The binder studied here covers a shallow, mixed patch on a GNAT family N-acetyltransferase from Actinomycetota, one of a large family of enzymes that move an acetyl group from acetyl-CoA to a substrate. The patch combines greasy spots, several positively charged side chains and exposed backbone that can take part in hydrogen bonds. The binder is a 71-residue minibinder.

Target sequence: MRVAEIPAEATHELRRRVLRRGRREAEVRFAGDDAAGTLHLAVLDDDGRPLAVATASPQACERRAGRTAWKVRGMAVKPERQGEGLGGRLLEEIEARATGAGIEVLWADGRDSALGFYRRRGWVVEGESYLTPATGLAHHTIIRDVLLPP

Starting binder sequence: QIDLRRLTDEQLRRLYENMRGSFGDPAGQRVARKFERGFAAGLSPKETLAQLSPADQEVVRQYAASADDAI

This is the structural model for those sequences.
């Protein structure tokens, strides 16, 4: 197994299966997938197939105005491989790459069911609950300050 | 397919902030500026959305579709 950068299209199968319940009509192309500076990562098996995917894009965080930020989205782990730490490996790689690029903040719209995963990895939950249009599910803004402010 | 008419003003304000902050996405930035013009003209987010072209509404739909993580 290895973590690697992948093209945007290689995220689509897991996004559909995990984030859109396998629905064929669901949109799996996210805004910013082709924007300059966007990073798509996967944990690949020995045959080069994605076991887990995540995307990071340059996007300001309202709760950290003036800080350089990437938004994380599309975090999806192959269901039969969940609980093996693959999502954590993706977050570690995103944080390492953000640090190397001088990015100060990572943030996301985190499903309430996933907040524990992020909290255990040093992300904080801020603000009030909101429903996302794509899911109708409750989310919170989650934030990781990868570089401490001066 | 997300029905944009069902979005609340609160949801649209969040999408506006996301589009405004998406560096490297000219389409998102362009639509965000149209929301800013609507605000300056006293329009609500829903009123502004209703005046957008179909192409610009599709940009809004793409942002609405991308706000999700699962483990």
């Amino acid at each position: 197994m290895r973590v690697a950068e992948i093209p945007a299209e290689a995220t689509h199968e897991l996004r559909r299966r995990v984030l859109r319940r396998g629905r064929r009509e669901a949109e799996v192309r996210f805004a910013g997938d082709d924007a300059a500076g966007t990073l798509h990562l996967a944990v690949l098996d020995d045959d080069g197939r994605p076991l887990a995917v995540a995307t990071a894009s340059p996007q300001a965080c309202e709760r950290r105005a003036g800080r350089t930020a990437w938004k994380v989205r599309g975090m999806a782990v192959k269901p039969e491989r969940q609980g093996e730490g693959l999502g954590g490996r993706l977050l570690e790689e995103i944080e390492a790459r953000a640090t190397g690029a001088g990015i100060e903040v990572l943030w996301a719209d985190g499903r309430d069911s996933a907040l524990g995963f992020y909290r255990r990895r040093g992300w904080v939950v801020e603000g009030e609950s909101y429903l996302t249009p794509a899911t109708g599910l409750a989310h919170h803004t989650i934030i990781r300050d990868v570089l401490l402010p001066p | 397919q997300i029905d944009l008419r069902r979005l609340t003003d609160e949801q649209l304000r969040r999408l506006y902030e996301n589009m405004r902050g998406s560096f490297g996405d000219p389409a998102g930035q362009r639509v965000a500026r149209k929301f800013e013009r609507g605000f300056a003209a006293g329009l609500s987010p829903k009123e502004t959305l209703a005046q957008l072209s179909p192409a610009d509404q599709e940009v809004v739909r793409q942002y609405a579709a991308s706000a999700d993580d699962a483990i």

On the target, the nonpolar spots are A31, A60, P133 and A134, with F117 and Y118 further along. The charged residues include R20, R73 and R111, with E62 and D109 as acidic neighbors. The binder meets this surface with its first helix, its last helix and the C-terminal tail that follows. In the starting model, binder D68 forms salt bridges with target R20 and R111, while binder E17 sits close to target E62, a pairing of like charges.

The structures and the verdicts below both come from computation; no binding was measured. Each design is compared with the template, the best design so far.

**Design 1: I2A/A67L**

Two swaps were made at opposite ends of the binder. I2, in the N-terminal loop, lay against target P133 and A134. A67, just after the last helix, touched target T132. I2A shortens a nonpolar side chain, and A67L lengthens one.

The pair is computed to be unfavorable, so the template stayed as it was. The model did not place the new side chains reliably, so their contacts cannot be compared. Alanine offers less nonpolar surface to P133 and A134, which may have contributed, but the two swaps were not separated.

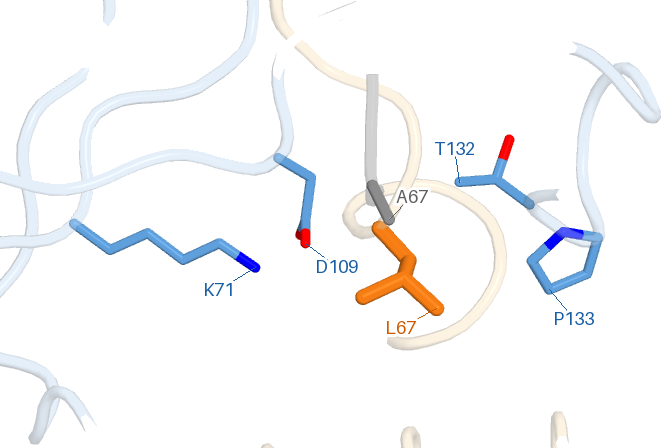
Close-up of A67L, with the old side chain in gray, the new one in orange and target residues K71, D109, T132 and P133 in blue. Each close-up shows one of several predicted models, with close polar atoms joined by dashes; the description keeps to bonds found in a majority of the models.

**Design 2: E17R/D69N**

E17, on the first helix, sat near target E62. D69, in the tail, used its side chain to hydrogen-bond to the backbone of target G74 and M75 and to Y118, while its own backbone bonded to R111. E17R reverses a charge; D69N removes one while keeping nearly the same size.

This combination is computed to be favorable, and both swaps entered the template. R17 formed a salt bridge with target E62. The N69 side chain bonded to the backbone of target V72, G74 and M75 and lay against R73 and M75, though the bond to Y118 was gone. Replacing a like-charge pair with an opposite-charge pair probably helped, but the share owed to each swap is unknown.

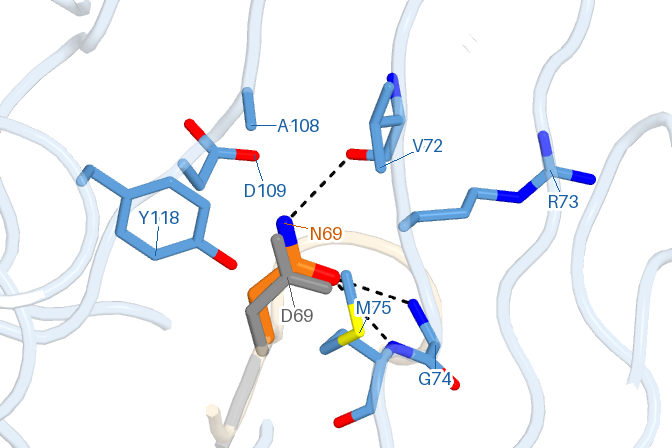
Close-up of D69N, with target residues V72, R73, G74, M75, A108, D109 and Y118.

**Design 3: R17I/D25N/D68R**

The template's R17 held its salt bridge to target E62. D25, in a loop, made only slight contact with target G32 and A35. D68 bridged target R20 and R111, touched T135 and shared a backbone-to-backbone hydrogen bond with G74. The three swaps put a nonpolar side chain at 17, a neutral one at 25 and a positive one at 68.

The result is computed to be strongly unfavorable, and the template was kept. No reliable placement emerged for the new residues. A likely contributor is R68, which would bring positive charge toward two target arginines, although R17I and D25N were changed at the same time.

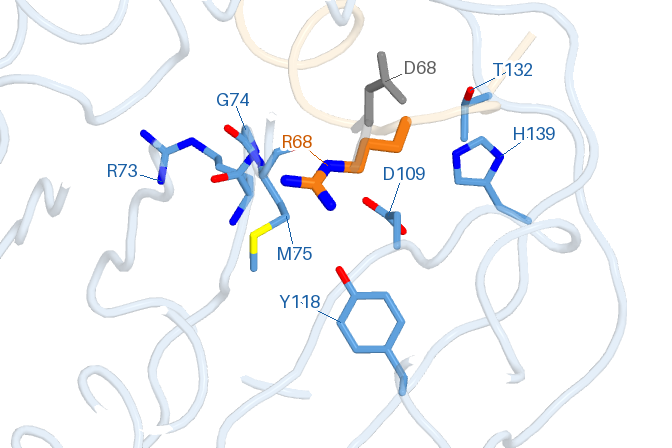
Close-up of D68R laid onto the earlier design's pose, with target residues R73, G74, M75, D109, Y118, T132 and H139.

**Design 4: L7E/R14K/D68Q**

L7 rested on target P133, and R14, on the first helix, lay against target Y130. D68 was again the residue bridging R20 and R111. L7E introduces a charge, R14K preserves one, and D68Q removes one.

Computed to be strongly unfavorable, this design left the template unchanged. Its new contacts could not be modelled with confidence. Neutral glutamine cannot form the salt bridges that D68 made, a plausible part of the loss, but the other two swaps may also have mattered.

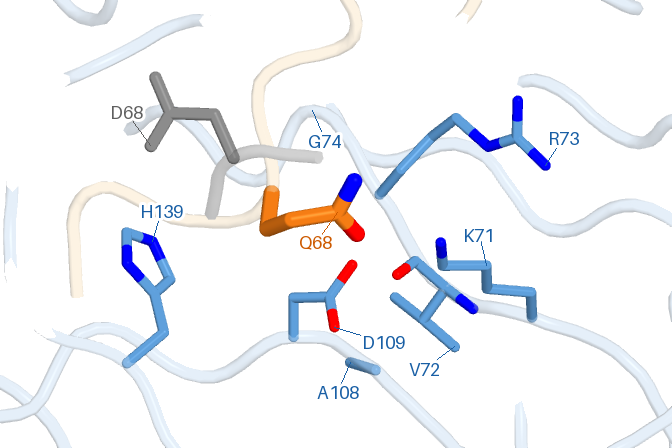
Close-up of D68Q, with target residues K71, V72, R73, G74, A108, D109 and H139.

**Design 5: N18E**

N18 faces the target from the first helix. In the template its backbone hydrogen-bonded to target Q59, and its side chain had no listed partner. The single swap adds a negative charge.

It is computed to be favorable, and E18 joined the template. The backbone bond to Q59 remained, while the new side chain formed salt bridges with target K71 and R73. It also came near target D109, a like charge. Binder S22 lost its contact with Q59, and Q62 its contact with A31. The two opposite-charge partners probably outweighed these costs.

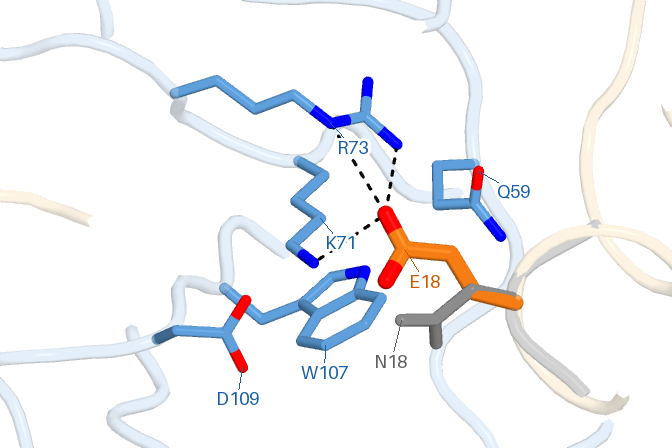
Close-up of N18E, with target residues Q59, K71, R73, W107 and D109.

**Design 6: R14Y/G21L/A67Q**

R14 lay against target Y130. G21, at the end of the first helix, made backbone hydrogen bonds to target Q59 and A60. A67 touched T132 and bonded to it through its backbone. All three swaps change side-chain size or character.

Together they are computed to be unfavorable, and the template did not change. Y14 hydrogen-bonded to target D109. L21 reached A60 and E62 but lost the backbone bond to Q59. Q67 touched D109 and T132, and its backbone bonded to T132 and H139. The contacts do not explain the result, since several were gained.

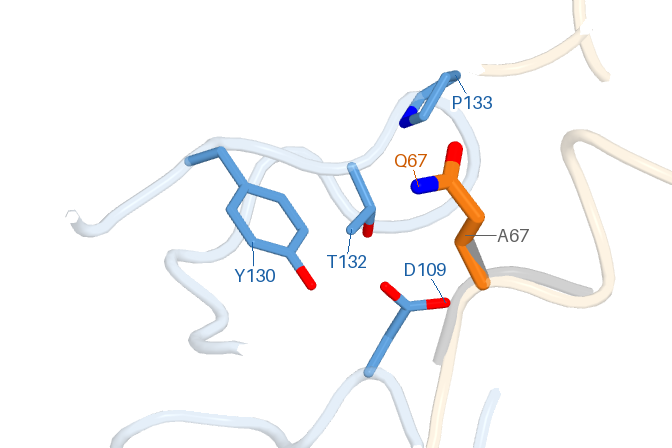
Close-up of A67Q, with target residues D109, Y130, T132 and P133.

**Design 7: L7E/F23M/A70S**

L7 sat on target P133, and F23, in the loop after the first helix, covered target A60. A70, in the tail, shared a backbone-to-backbone hydrogen bond with M75 and touched R111.

This set is computed to be unfavorable, so the template carried on. E7 still touched P133, but M23 moved from A60 to P58. S70 kept its earlier contacts and added a backbone bond to Y118. Elsewhere, binder Q11 lost its bond to the backbone of target L131. A charged side chain suits nonpolar P133 less well than leucine does, which may be part of the answer.

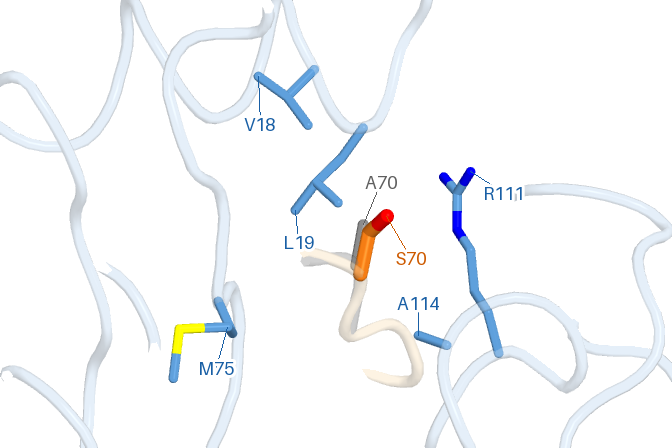
Close-up of A70S, with target residues V18, L19, M75, R111 and A114.

**Design 8: S66F**

S66, near the end of the last helix, touched target F30 and R73. The swap replaces a small polar side chain with a large aromatic one.

Alone, it is computed to be strongly unfavorable; the template kept S66. F66 stayed against R73 but turned from F30 to D109, and neighboring A65 lost its contact with E27. The larger ring probably disturbed a site that suited a small residue.

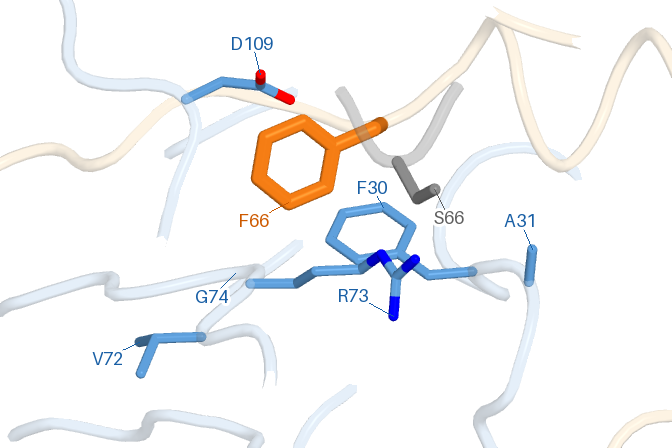
Close-up of S66F, with target residues F30, A31, V72, R73, G74 and D109.

**Design 9: S22Y**

S22, in the loop after the first helix, made only light contact with target P58 and Q59. Tyrosine is much larger and adds an aromatic ring.

The swap is computed to be strongly unfavorable, and the template retained S22. Y22 did find partners: hydrogen bonds to the backbone of G32 and to T38, and contact with G32, P58 and Q59. Yet binder E18 lost its salt bridge with target R73 and its contact along K71, and G21 lost its backbone bond to Q59. The added bulk was probably accommodated at the expense of these neighbors.

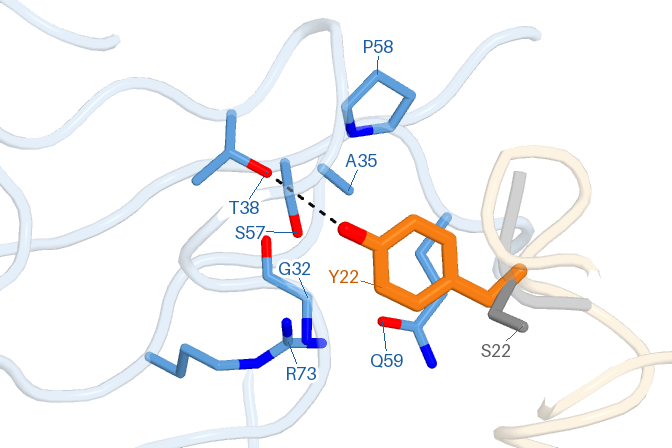
Close-up of S22Y, with target residues G32, A35, T38, S57, P58, Q59 and R73.

**Design 10: G42K/N69D**

G42 had no steady contact with the target. The N69 side chain hydrogen-bonded to the backbone of target V72, G74, M75 and D109, and N69 also shared a backbone-to-backbone bond with D109. N69D restores the starting residue at that position.

The pair is computed to be unfavorable, leaving the template with G42 and N69. K42 remained without a steady contact. D69 kept only a hydrogen bond to Y118, and binder D68 lost its backbone bond to G74. Negative charge near target D109 may be unwelcome, though K42 cannot be fully excluded as a cause.

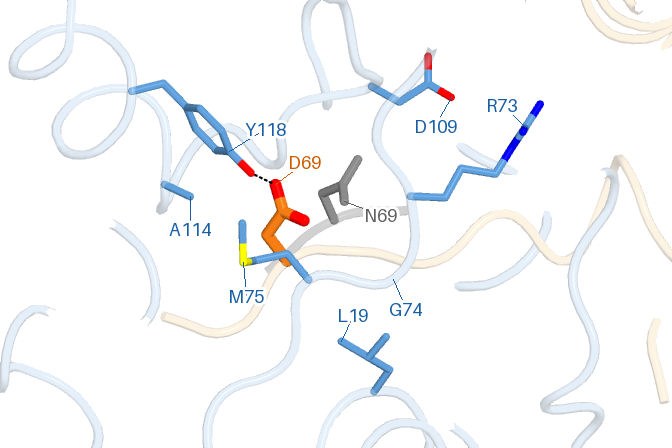
Close-up of N69D, with target residues L19, R73, G74, M75, D109, A114 and Y118.

**Design 11: I71H**

I71, the binder's last residue, lay against target A114 and F117, with a backbone hydrogen bond to Q82. The swap exchanges a nonpolar side chain for a polar aromatic one.

It is computed to be favorable, and H71 entered the template. H71 still touched A114 and F117, but the bond to Q82 disappeared. The listed contacts therefore do not account for the gain.

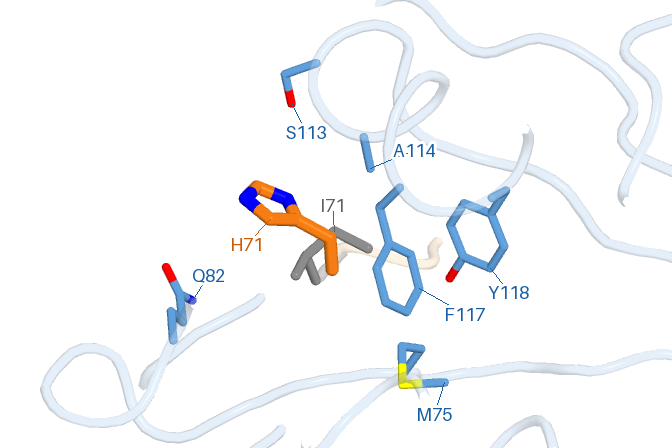
Close-up of I71H, with target residues M75, Q82, S113, A114, F117 and Y118.

**Design 12: D9N/A70H**

D9, on the first helix, had no steady target contact. A70 bonded through its backbone to target M75 and Y118. The first swap removes a charge, and the second enlarges a tail side chain.

The combination is computed to be unfavorable, and the template was retained. N9 still had no steady contact. H70 reached V18 and R111 and bonded through its backbone to M75 and A76, losing Y118. Binder D68 gained contact with T135, while Q62 lost its backbone bond to A31. Nothing here singles out a cause.

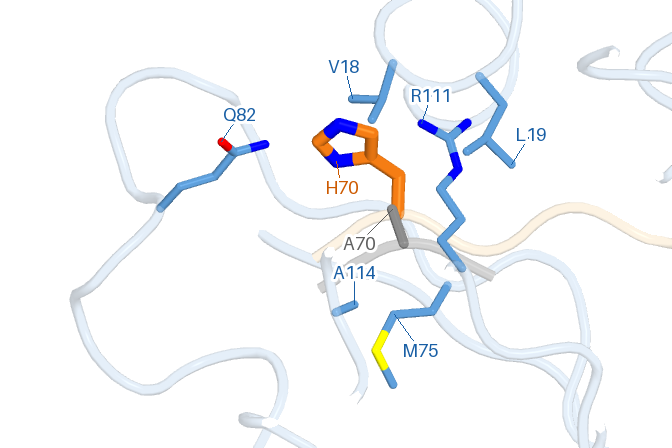
Close-up of A70H, with target residues V18, L19, M75, Q82, R111 and A114.

**Design 13: A70H**

Here the tail swap was tested alone, starting from the same A70 with its backbone bonds to target M75 and Y118.

By itself, A70H is computed to be unfavorable, so A70 stayed in the template. H70 again touched V18 and R111 and kept the bond to M75. Binder D68 gained T135 but lost its hydrogen bond to H139. N69 gave up backbone-to-backbone bonds with D109 and R111, keeping a single backbone bond to R111. The contacts show a trade, without settling why it came out as a loss.

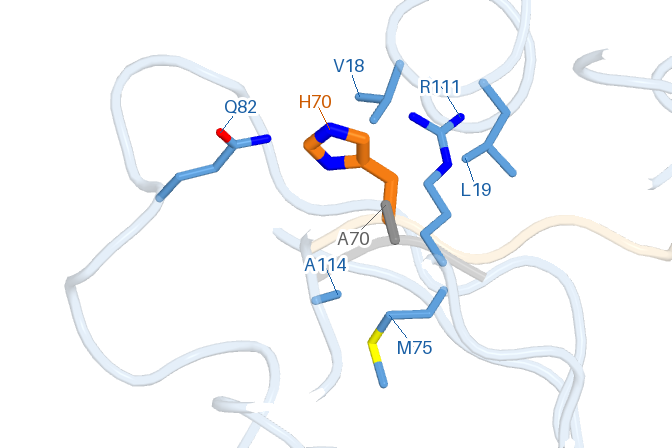
Close-up of A70H as a single swap, with target residues V18, L19, M75, Q82, R111 and A114.

**Design 14: E10R/Q62R/A70H**

E10 had no steady target contact. Q62, on the last helix, shared a backbone-to-backbone hydrogen bond with target A31. A70 was as before.

These three swaps are computed to be unfavorable together, and none was carried forward. R10 made no steady contact, and H70 behaved much as in design 12. R62 lost the bond to A31 and came close to target R29. Binder R14 gained a salt bridge with D109, but S66 lost its contacts with R73. Like charges at R62 and R29 probably added to the cost already seen for A70H.

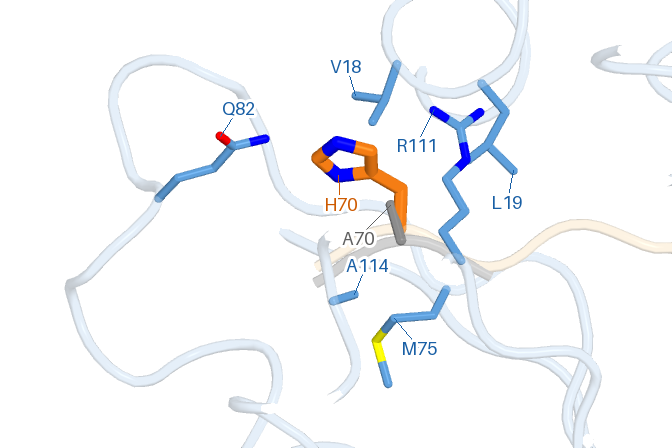
Close-up of A70H in the triple swap, with target residues V18, L19, M75, Q82, R111 and A114.

**Design 15: Y63F/A70H/H71P**

Y63, on the last helix, lay against target A31. A70 held its backbone bonds to M75 and Y118, and H71 covered A114 and F117. The swaps remove a hydroxyl group, enlarge position 70 and place a compact nonpolar residue at the end.

The set is computed to be favorable, and all three swaps joined the template. F63 stayed on A31. H70 took up V18 and R111 as before, and P71 covered A114 and F117 while adding Y118. Since A70H alone was unfavorable in this same template, the gain probably depends on Y63F, H71P or their combination with it.

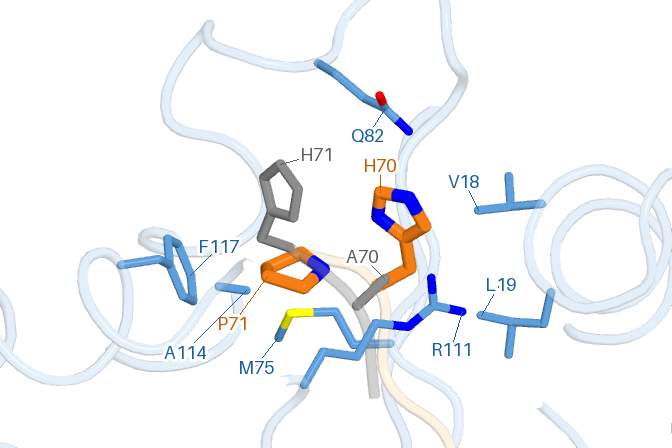
Close-up of A70H and H71P, with target residues V18, L19, M75, Q82, R111, A114 and F117.

**Design 16: E18Q**

The template's E18 formed salt bridges with target K71 and R73, with its backbone bonded to Q59. Glutamine is similar in size but carries no charge.

The swap is computed to be strongly unfavorable, and the template kept E18. Q18 retained the backbone bond to Q59, hydrogen-bonded to K71 and touched W107, but both salt bridges were gone. Binder G21 also lost its backbone bond to Q59. The missing negative charge is the likeliest reason.

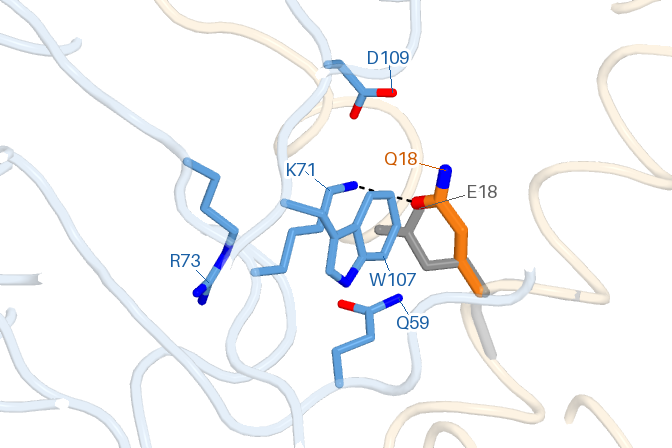
Close-up of E18Q, with target residues Q59, K71, R73, W107 and D109.

**The overall best and what the target wants**

The best design overall is design 15. Relative to the starting binder it carries E17R/N18E/Y63F/D69N/A70H/I71P, and it is computed to be strongly favorable against that start.

Final binder sequence: QIDLRRLTDEQLRRLYREMRGSFGDPAGQRVARKFERGFAAGLSPKETLAQLSPADQEVVRQFAASADNHP

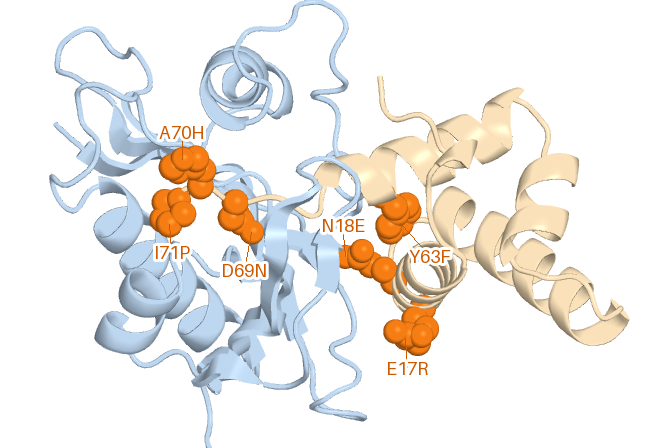
The whole final complex, with the target in pale blue, the binder in pale orange and the side chains that differ from the start as orange spheres.

The predictions favor matching charge to charge. Position 18 gives the clearest lesson: glutamate, facing target K71 and R73, was favored over both asparagine and glutamine in single swaps. Position 17 appears to want a positive side chain opposite E62, and position 68 an acidic one between R20 and R111, though both were tested only alongside other swaps. At 69, asparagine was favored over aspartate in two paired comparisons, where its side chain could bond to the target's exposed backbone.

Small residues suit positions 22 and 66, where a single large aromatic swap was strongly unfavorable. Leucine at 7 is the safer choice against P133, since glutamate appeared only in unfavorable sets. Position 67 is best left as alanine for now, as leucine and glutamine both appeared in unfavorable combinations.

The end of the tail should cover A114 and F117. Histidine was favored over isoleucine at 71, and proline succeeded as part of a set. Histidine at 70 needs caution: it was unfavorable alone and accepted only with Y63F/H71P. Above all, the predictions advise against removing the negative charge at 18, placing positive charge near R20, R29 or R111, and adding bulk where a small side chain already fits.